A valine wedged in sequence between an aspartate and a methionine marks one end of the binding site on the target, the mannose/fructose/N-acetylgalactosamine transporter subunit IIB of a Coriobacteriales phosphotransferase system (PTS). The binder was a minibinder of 63 residues. All structures and binding outcomes described here came from computational prediction, not from experiment.

Target sequence: MIKMVRLDERLIHGQVATKWSRLLGVDRIIVADDDAAANDVMQKTLMMAAPDNVKVAIVPVDRAVALCNDPRSSTLEILAIVATPESLLKVVSEVRGVDRVNIGNYGRVAPKRGGRARVMYDANVYADAEEAAVLEQVASLGVPCTVQTIPDDAPRDLMSVLNSKR

Starting binder: MELTEEEERELFEEFVRDLRAAFAAVAEGSRGLSPEQRERAYRIVYLIYYDLYEQERRRRAAQ

The two are predicted to dock like this:
């Protein structure tokens, strides 16, 4: 069961991953990120931040899709984490049986694209027009999408958040 | 219980030493990365080490 696909540009950090894994009751975290999968230091560092008692895989985005769709994963409770709107769209589009989508943290540290300014949609969600359009595509896939950094926060509907700045 | 100034300094110095070692490892492991990808790797490593340092500081202060 893919309990959640979360957008978090910091991947695994602080107590955030611990709080989400506890709430969701997950067996596995899959970090879907091509850069992290190719960098041993990033992998070791992310493992240091990972919650106790949860197995973590750090893999390229395409491999994360394959793992999530593998019949052998059907008995596992999985939290998948991506760092960009495009990776979020790809994973949610191509993985079957995603329970919900979470927009947790994006746009503060990610490099700006083509010099474009980002709009602040939430304290932890910044996006330029192209990034916001990708998030709108994610919201159109028929999976519940919320903006919520930590479980303690009140969840907000993604399209409502995106429309609040139009 | 609060940490003394010496305890705070020692913990911070350990954090700086650990971070410098991690940054050196990033520099070695990132030769095939673009400048943007390398900056991202440094940032993620810094943020995780800082979070771990803050967690340890709070843990010791609570004892």
């Amino acid at each position: 069961m893919i309990k959640m696909v979360r957008l978090d540009e910091r991947l695994i950090h602080g107590q955030v991953a611990t709080k989400w894994s506890r709430l969701l009751g997950v067996d596995r975290i899959i970090v879907a990120d091509d850069d992290a999968a190719a960098n041993d230091v990033m992998q070791k560092t992310l493992m240091m931040a990972a919650p106790d008692n949860v197995k973590v895989a750090i893999v390229p985005v395409d491999r994360a899709v394959a793992l999530c769709n593998d019949p052998r994963s059907s008995t596992l409770e999985i939290l998948a984490i991506v760092a960009t709107p495009e990776s979020l769209l790809k994973v949610v589009s191509e993985v079957r049986g995603v329970d919900r989508v979470n927009i947790g943290n994006y746009g503060r540290v990610a490099p700006k694209r083509g010099g474009r300014a980002r709009v602040m949609y939430d304290a932890n969600v910044y996006a330029d027009a192209e990034e916001a359009a990708v998030l709108e595509q994610v919201a159109s896939l028929g999976v519940p999408c919320t903006v919520q950094t930590i479980p303690d926060d009140a969840p907000r509907d993604l399209m409502s958040v995106l429309n609040s700045k139009r | 219980m609060e940490l003394t100034e010496e305890e705070e300094r020692e913990l911070f110095e350990e954090f700086v030493r650990d971070l410098r070692a991690a940054f050196a490892a990033v520099a070695e492991g990132s030769r095939g990365l673009s400048p943007e990808q390398r900056e991202r790797a440094y940032r993620i490593v810094y943020l995780i080490y800082y979070d771990l340092y803050e967690q340890e500081r709070r843990r010791r202060a609570a004892q």

That valine, the target's Val41, met the binder's first helix. The binder's second helix lay along the target's Met42, Thr45, Leu46, Met48 and Ala49, and also reached its Asp33, Asp35, Arg10, Val109 and Pro111. Each trial mutated the binder and was compared with the parent, the best design up to that point.

Trial 1 made Val26→Leu in the first helix, which was predicted to strengthen binding greatly. Both side chains rested against the target's Val41, and the binder's Ala25 lost its own contact with that residue. Leucine reaches farther than valine and is better suited to a helix, so it probably covered Val41 more snugly. This design became the parent.

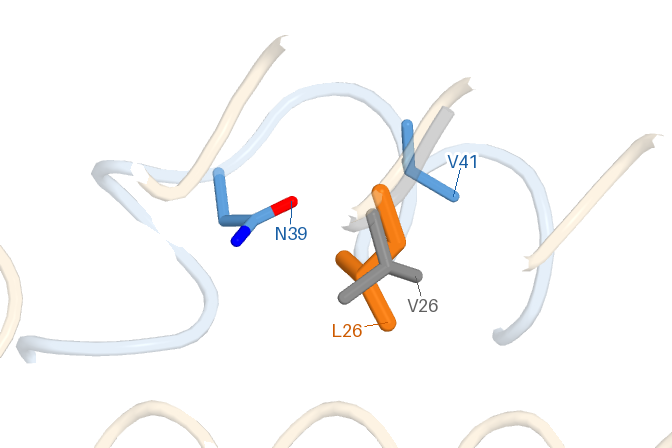
Val26→Leu beside the target's Asn39 and Val41, with the old side chain in gray, the new one in orange and target residues in blue. Here and below, any dashes link polar atoms that lie close in one sampled model; the text counts only contacts that most of the models share.

In trial 2, Ala22→Arg, predicted affinity decreased. The alanine, a turn before Leu26, had only grazed the target's Val41, whereas the arginine lay against it. The added contact may not have repaid the cost of confining a flexible, charged side chain beside a nonpolar one. Ala22 stayed.

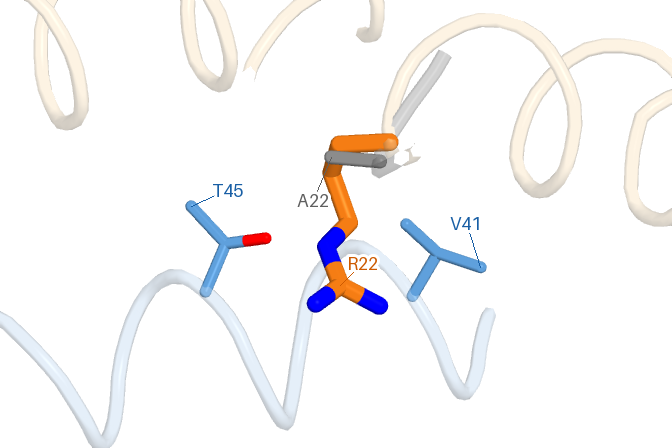
Ala22→Arg with the target's Val41 and Thr45.

Trial 3, Gly29→Ala, was predicted to boost binding. Glycine at this first-helix position had brushed the target's Asn39, and the new methyl group settled against the target's Val41. Alanine likely helped both by adding nonpolar contact and by steadying the helix. The mutation was carried forward.

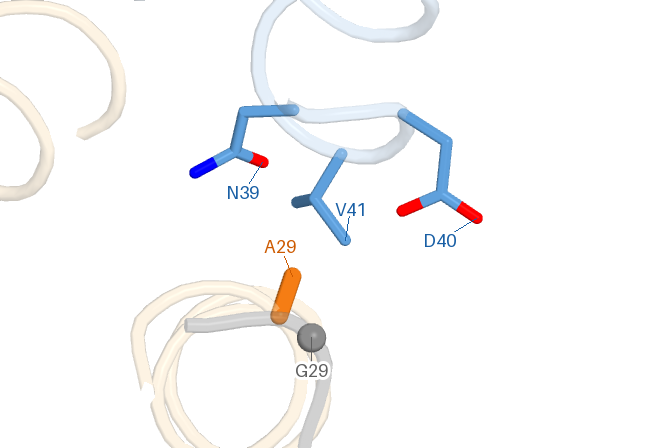
Gly29→Ala near the target's Asn39, Asp40 and Val41.

With Ala41→Val/Leu47→Val in trial 4, predicted affinity decreased sharply. Both positions, on the second helix, kept their partners: residue 41 the target's Met42, and residue 47 the target's Arg10. The binder's Arg43 even gained a hydrogen bond to the backbone of the target's Val109, so the contacts did not explain the loss. Crowding at position 41 or the strain of two β-branched residues in a helix could have been responsible, but neither mutation was tested alone. Both were dropped.

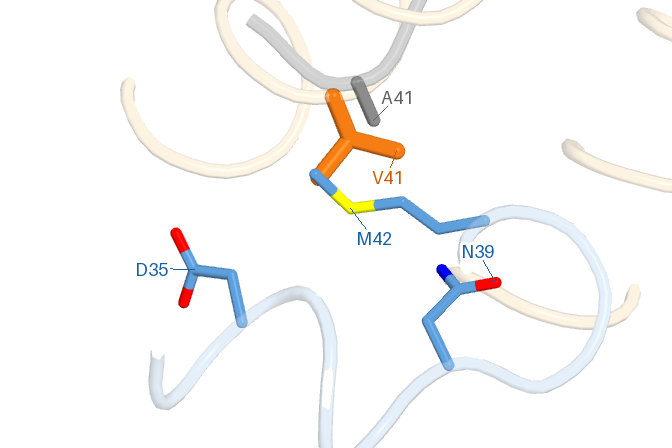
Ala41→Val with the target's Asp35, Asn39 and Met42.

Trial 5 was the reversion Leu26→Val, and it was predicted to weaken binding. In this parent, which now carried Ala29, the shorter valine hardly reached the target's Val41. That supported the idea that leucine's length mattered, and Leu26 was retained.

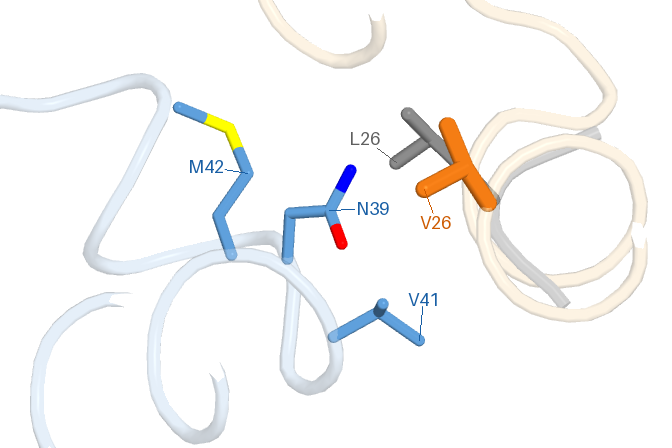
Leu26→Val next to the target's Asn39, Val41 and Met42.

Ile48→Val/Gln55→Val, in trial 6, left predicted affinity about the same. On the second helix, Ile48 had sat against the target's Thr45, Leu46 and Ala49, and valine kept all but Leu46. Gln55 had skimmed the target's Gly14 and Gln15, and its replacement skimmed only Gln15. A slightly smaller nonpolar residue seemed tolerable at position 48, at least in this pairing. The parent was unchanged.

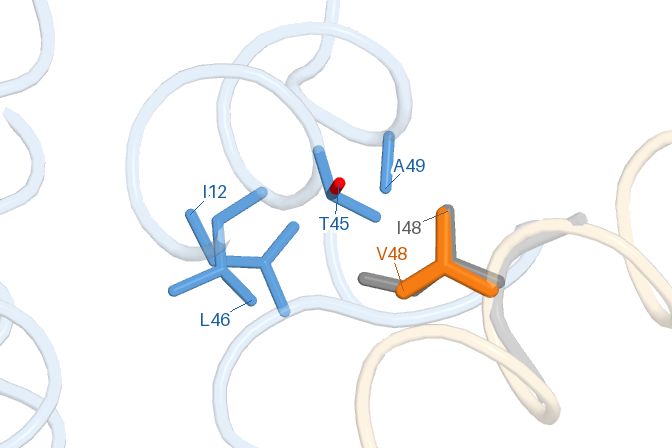
Ile48→Val among the target's Ile12, Thr45, Leu46 and Ala49.

Trial 7, Thr4→Ser, made no appreciable difference to predicted binding. This loop position near the binder's N-terminus had no lasting contact with the target in either form, as might be expected of a neutral, conservative swap. It was not kept.

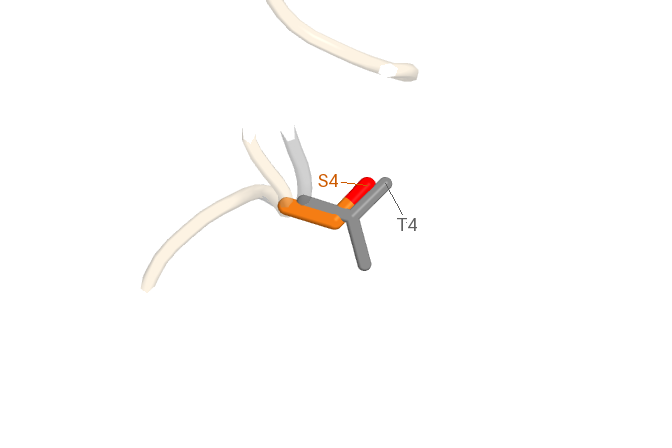
Thr4→Ser, with no target residue near enough to be drawn.

In trial 8, Glu36→Lys reversed a charge early in the second helix, and predicted affinity held steady. Lysine leaned on the target's Pro111 as glutamate had, and added a hydrogen bond to the backbone of the target's Lys112. A bond at the edge of an interface competes with water, which may be why it brought no gain. Glu36 remained in the parent.

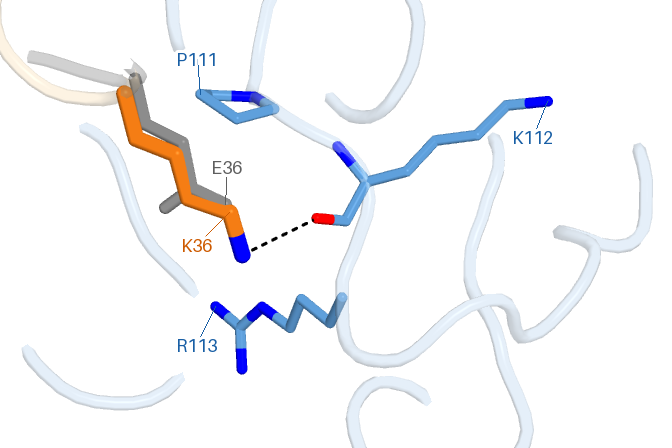
Glu36→Lys alongside the target's Pro111, Lys112 and Arg113.

Trial 9 combined Leu47→Gln/Asp51→Ser, with little effect on predicted affinity. Asp51 had formed a salt bridge with the target's Arg10, whereas serine only brushed the target's Gly14. Glutamine preserved leucine's contact with Arg10 and added a hydrogen bond to its backbone. The new bond may have offset the lost salt bridge, or neither may have counted for much. The pair was set aside.

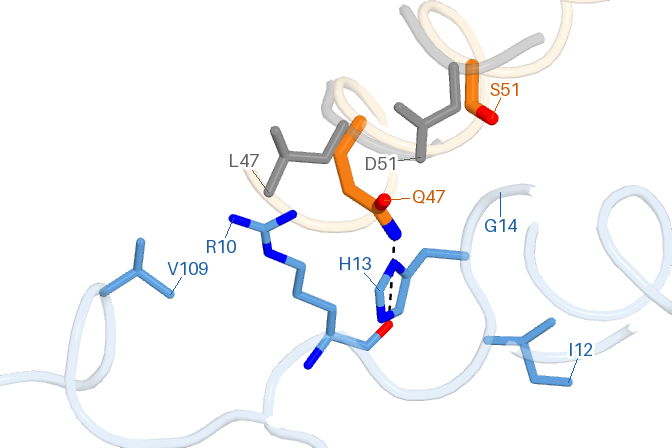
Leu47→Gln/Asp51→Ser with the target's Arg10, Ile12, His13, Gly14 and Val109.

Leu26→Ile, in trial 10, was predicted to diminish binding severely. Isoleucine still touched the target's Val41, but the binder's Ala29 came away from that residue and its Ser30 lost a hydrogen bond to the target's Asn39. Isoleucine matches leucine in size but, like valine, branches next to the backbone. That shape plausibly disturbed how the end of the first helix sat on the target. Leu26 stayed.

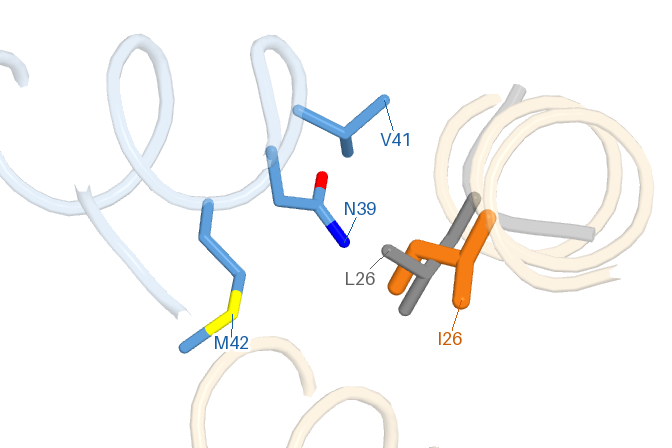
Leu26→Ile beside the target's Asn39, Val41 and Met42.

Trial 11 introduced Tyr49→Lys in the second helix, and predicted affinity decreased. The tyrosine ring had lain on the target's Thr45 and Met48, both of which lysine barely reached. Elsewhere, the binder's Val45 gained contact with the target's Met42, while its Glu36 and Ile48 parted from the target's Pro111 and Ala49, respectively. A slender, charged chain was probably a poor substitute for a broad ring, and it was not adopted.

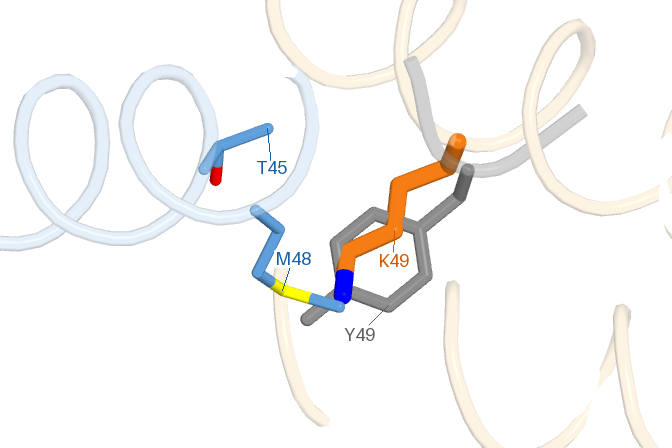
Tyr49→Lys with the target's Thr45 and Met48.

For Tyr49→Val in trial 12, the prediction was that binding would weaken greatly. Valine kept only a glancing contact with the target's Thr45 and none with its Met48, although the binder's Val45 again picked up the target's Met42. Together with the lysine result, this suggested that the position needed reach and breadth, and that nonpolar character alone was not enough. Tyr49 was retained.

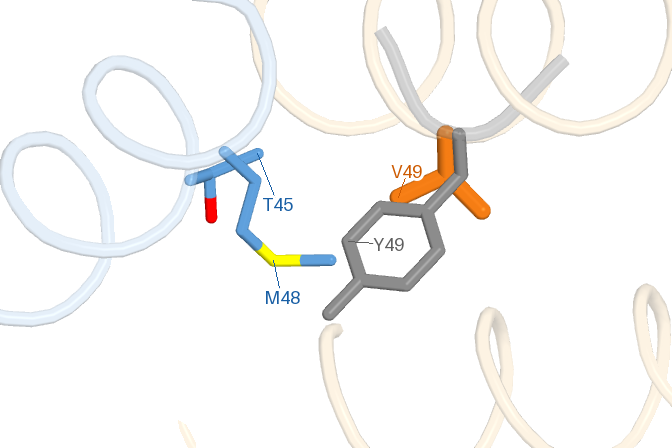
Tyr49→Val with the target's Thr45 and Met48.

Trial 13, Leu33→Phe/Glu36→Ala, was predicted to strengthen binding. In the loop between the binder's helices, Leu33 had only grazed the target's Asn39, but phenylalanine spread across the target's Asp35, Asn39 and Met42. Ala36 kept the contact with the target's Pro111, and the binder's Gln37 gained packing against the target's Asp35. The ring filling unused space was a plausible cause, though the two mutations were not separated. Both entered the parent.

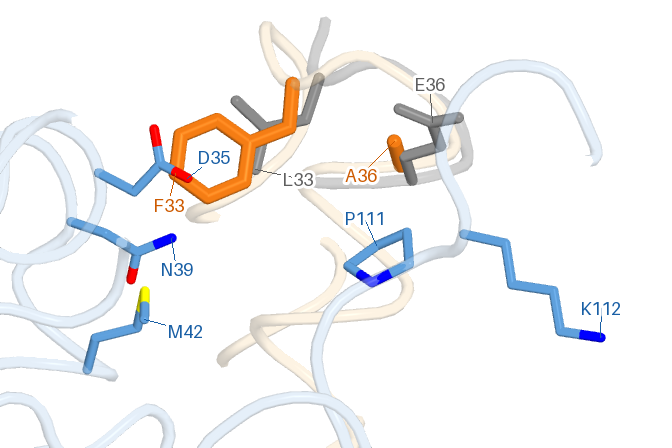
Leu33→Phe/Glu36→Ala with the target's Asp35, Asn39, Met42, Pro111 and Lys112.

After Arg43→Leu in trial 14, predicted affinity was essentially unchanged. Either side chain at this second-helix position rested on the target's Val109, suggesting that arginine had served there through its hydrocarbon stem more than its charge. The binder's Arg40 lost contact with the target's Pro111. The parent kept Arg43.

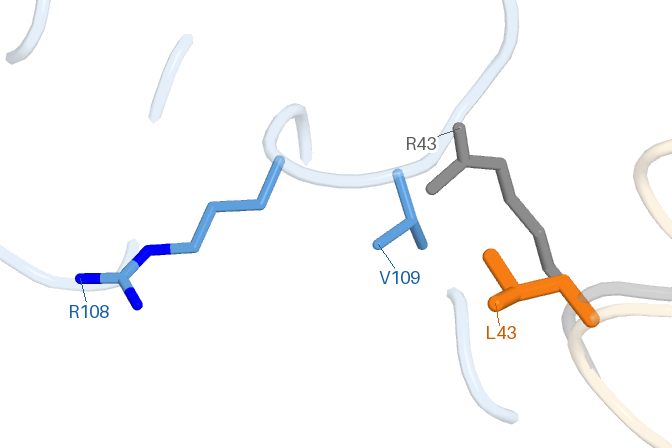
Arg43→Leu near the target's Arg108 and Val109.

Trial 15, Ala36→Leu/Gln55→Arg, was predicted neither to boost nor to diminish binding. Leucine took over alanine's contact with the target's Pro111, and arginine, like glutamine, only skimmed the target's Gly14 and Gln15. The binder's Leu47 gained contact with the target's Val109. Both mutated positions appeared too peripheral to reward extra bulk, and neither change was kept.

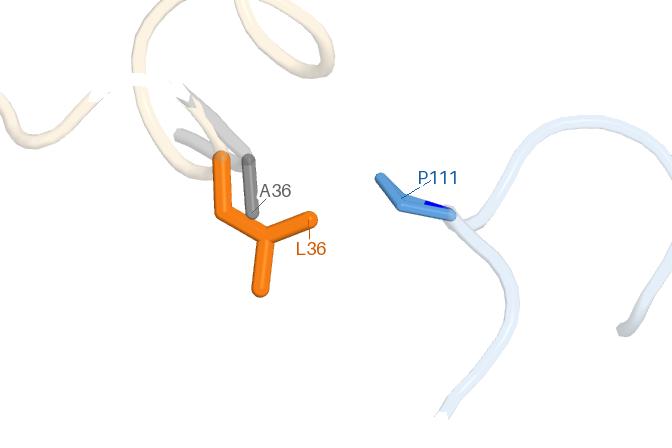
Ala36→Leu against the target's Pro111.

In trial 16, Glu39→Leu, predicted affinity stayed level. Leucine on the second helix made fuller contact with the target's Pro111 than glutamate had, while the binder's Ser30 lost its hydrogen bond to the target's Asn39. The two effects may have cancelled, or both may have been minor. The mutation was not carried forward.

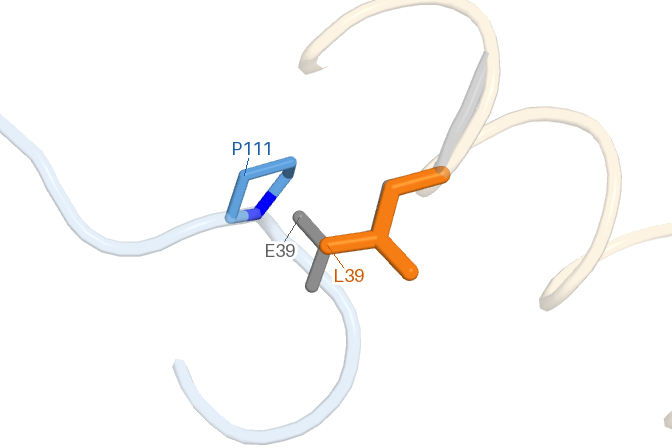
Glu39→Leu against the target's Pro111.

The best design overall was the one from trial 13, carrying Val26→Leu/Gly29→Ala/Leu33→Phe/Glu36→Ala. It was predicted to bind far more strongly than the starting binder, and its interface was modelled with confidence.

Final binder: MELTEEEERELFEEFVRDLRAAFAALAEASRGFSPAQRERAYRIVYLIYYDLYEQERRRRAAQ

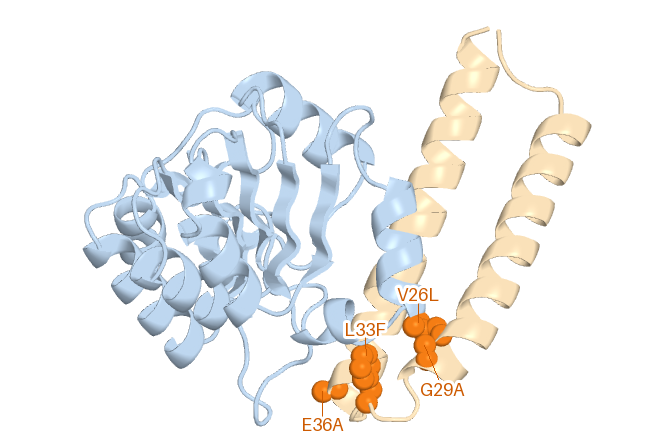
The whole final complex, with the target in pale blue, the binder in pale orange and the side chains that differ from the start as orange spheres.

Overall, the predictions favored close, mostly nonpolar packing along the target's stretch from Asn39 to Ala49. Around the target's Val41, they preferred leucine at binder position 26 and alanine at 29. They also favored tyrosine at 49 over the target's Thr45 and Met48 and, in combination with Ala36, phenylalanine at 33 over its Asp35, Asn39 and Met42. The binder's Val45, Ile48 and Leu52 completed this nonpolar face. Its Arg40 formed salt bridges with the target's Asp33 and Asp35, and its Gln37 hydrogen-bonded to that Asp35, though neither was tested by mutation.

The predictions disfavored β-branched residues at binder position 26, arginine at 22, lysine or valine at 49, and valines at 41 and 47 together. Binder positions 36, 39, 43 and 55 accepted varied side chains, and added contacts with the target's Pro111 loop or a rearranged grip on its Arg10 brought no predicted gain.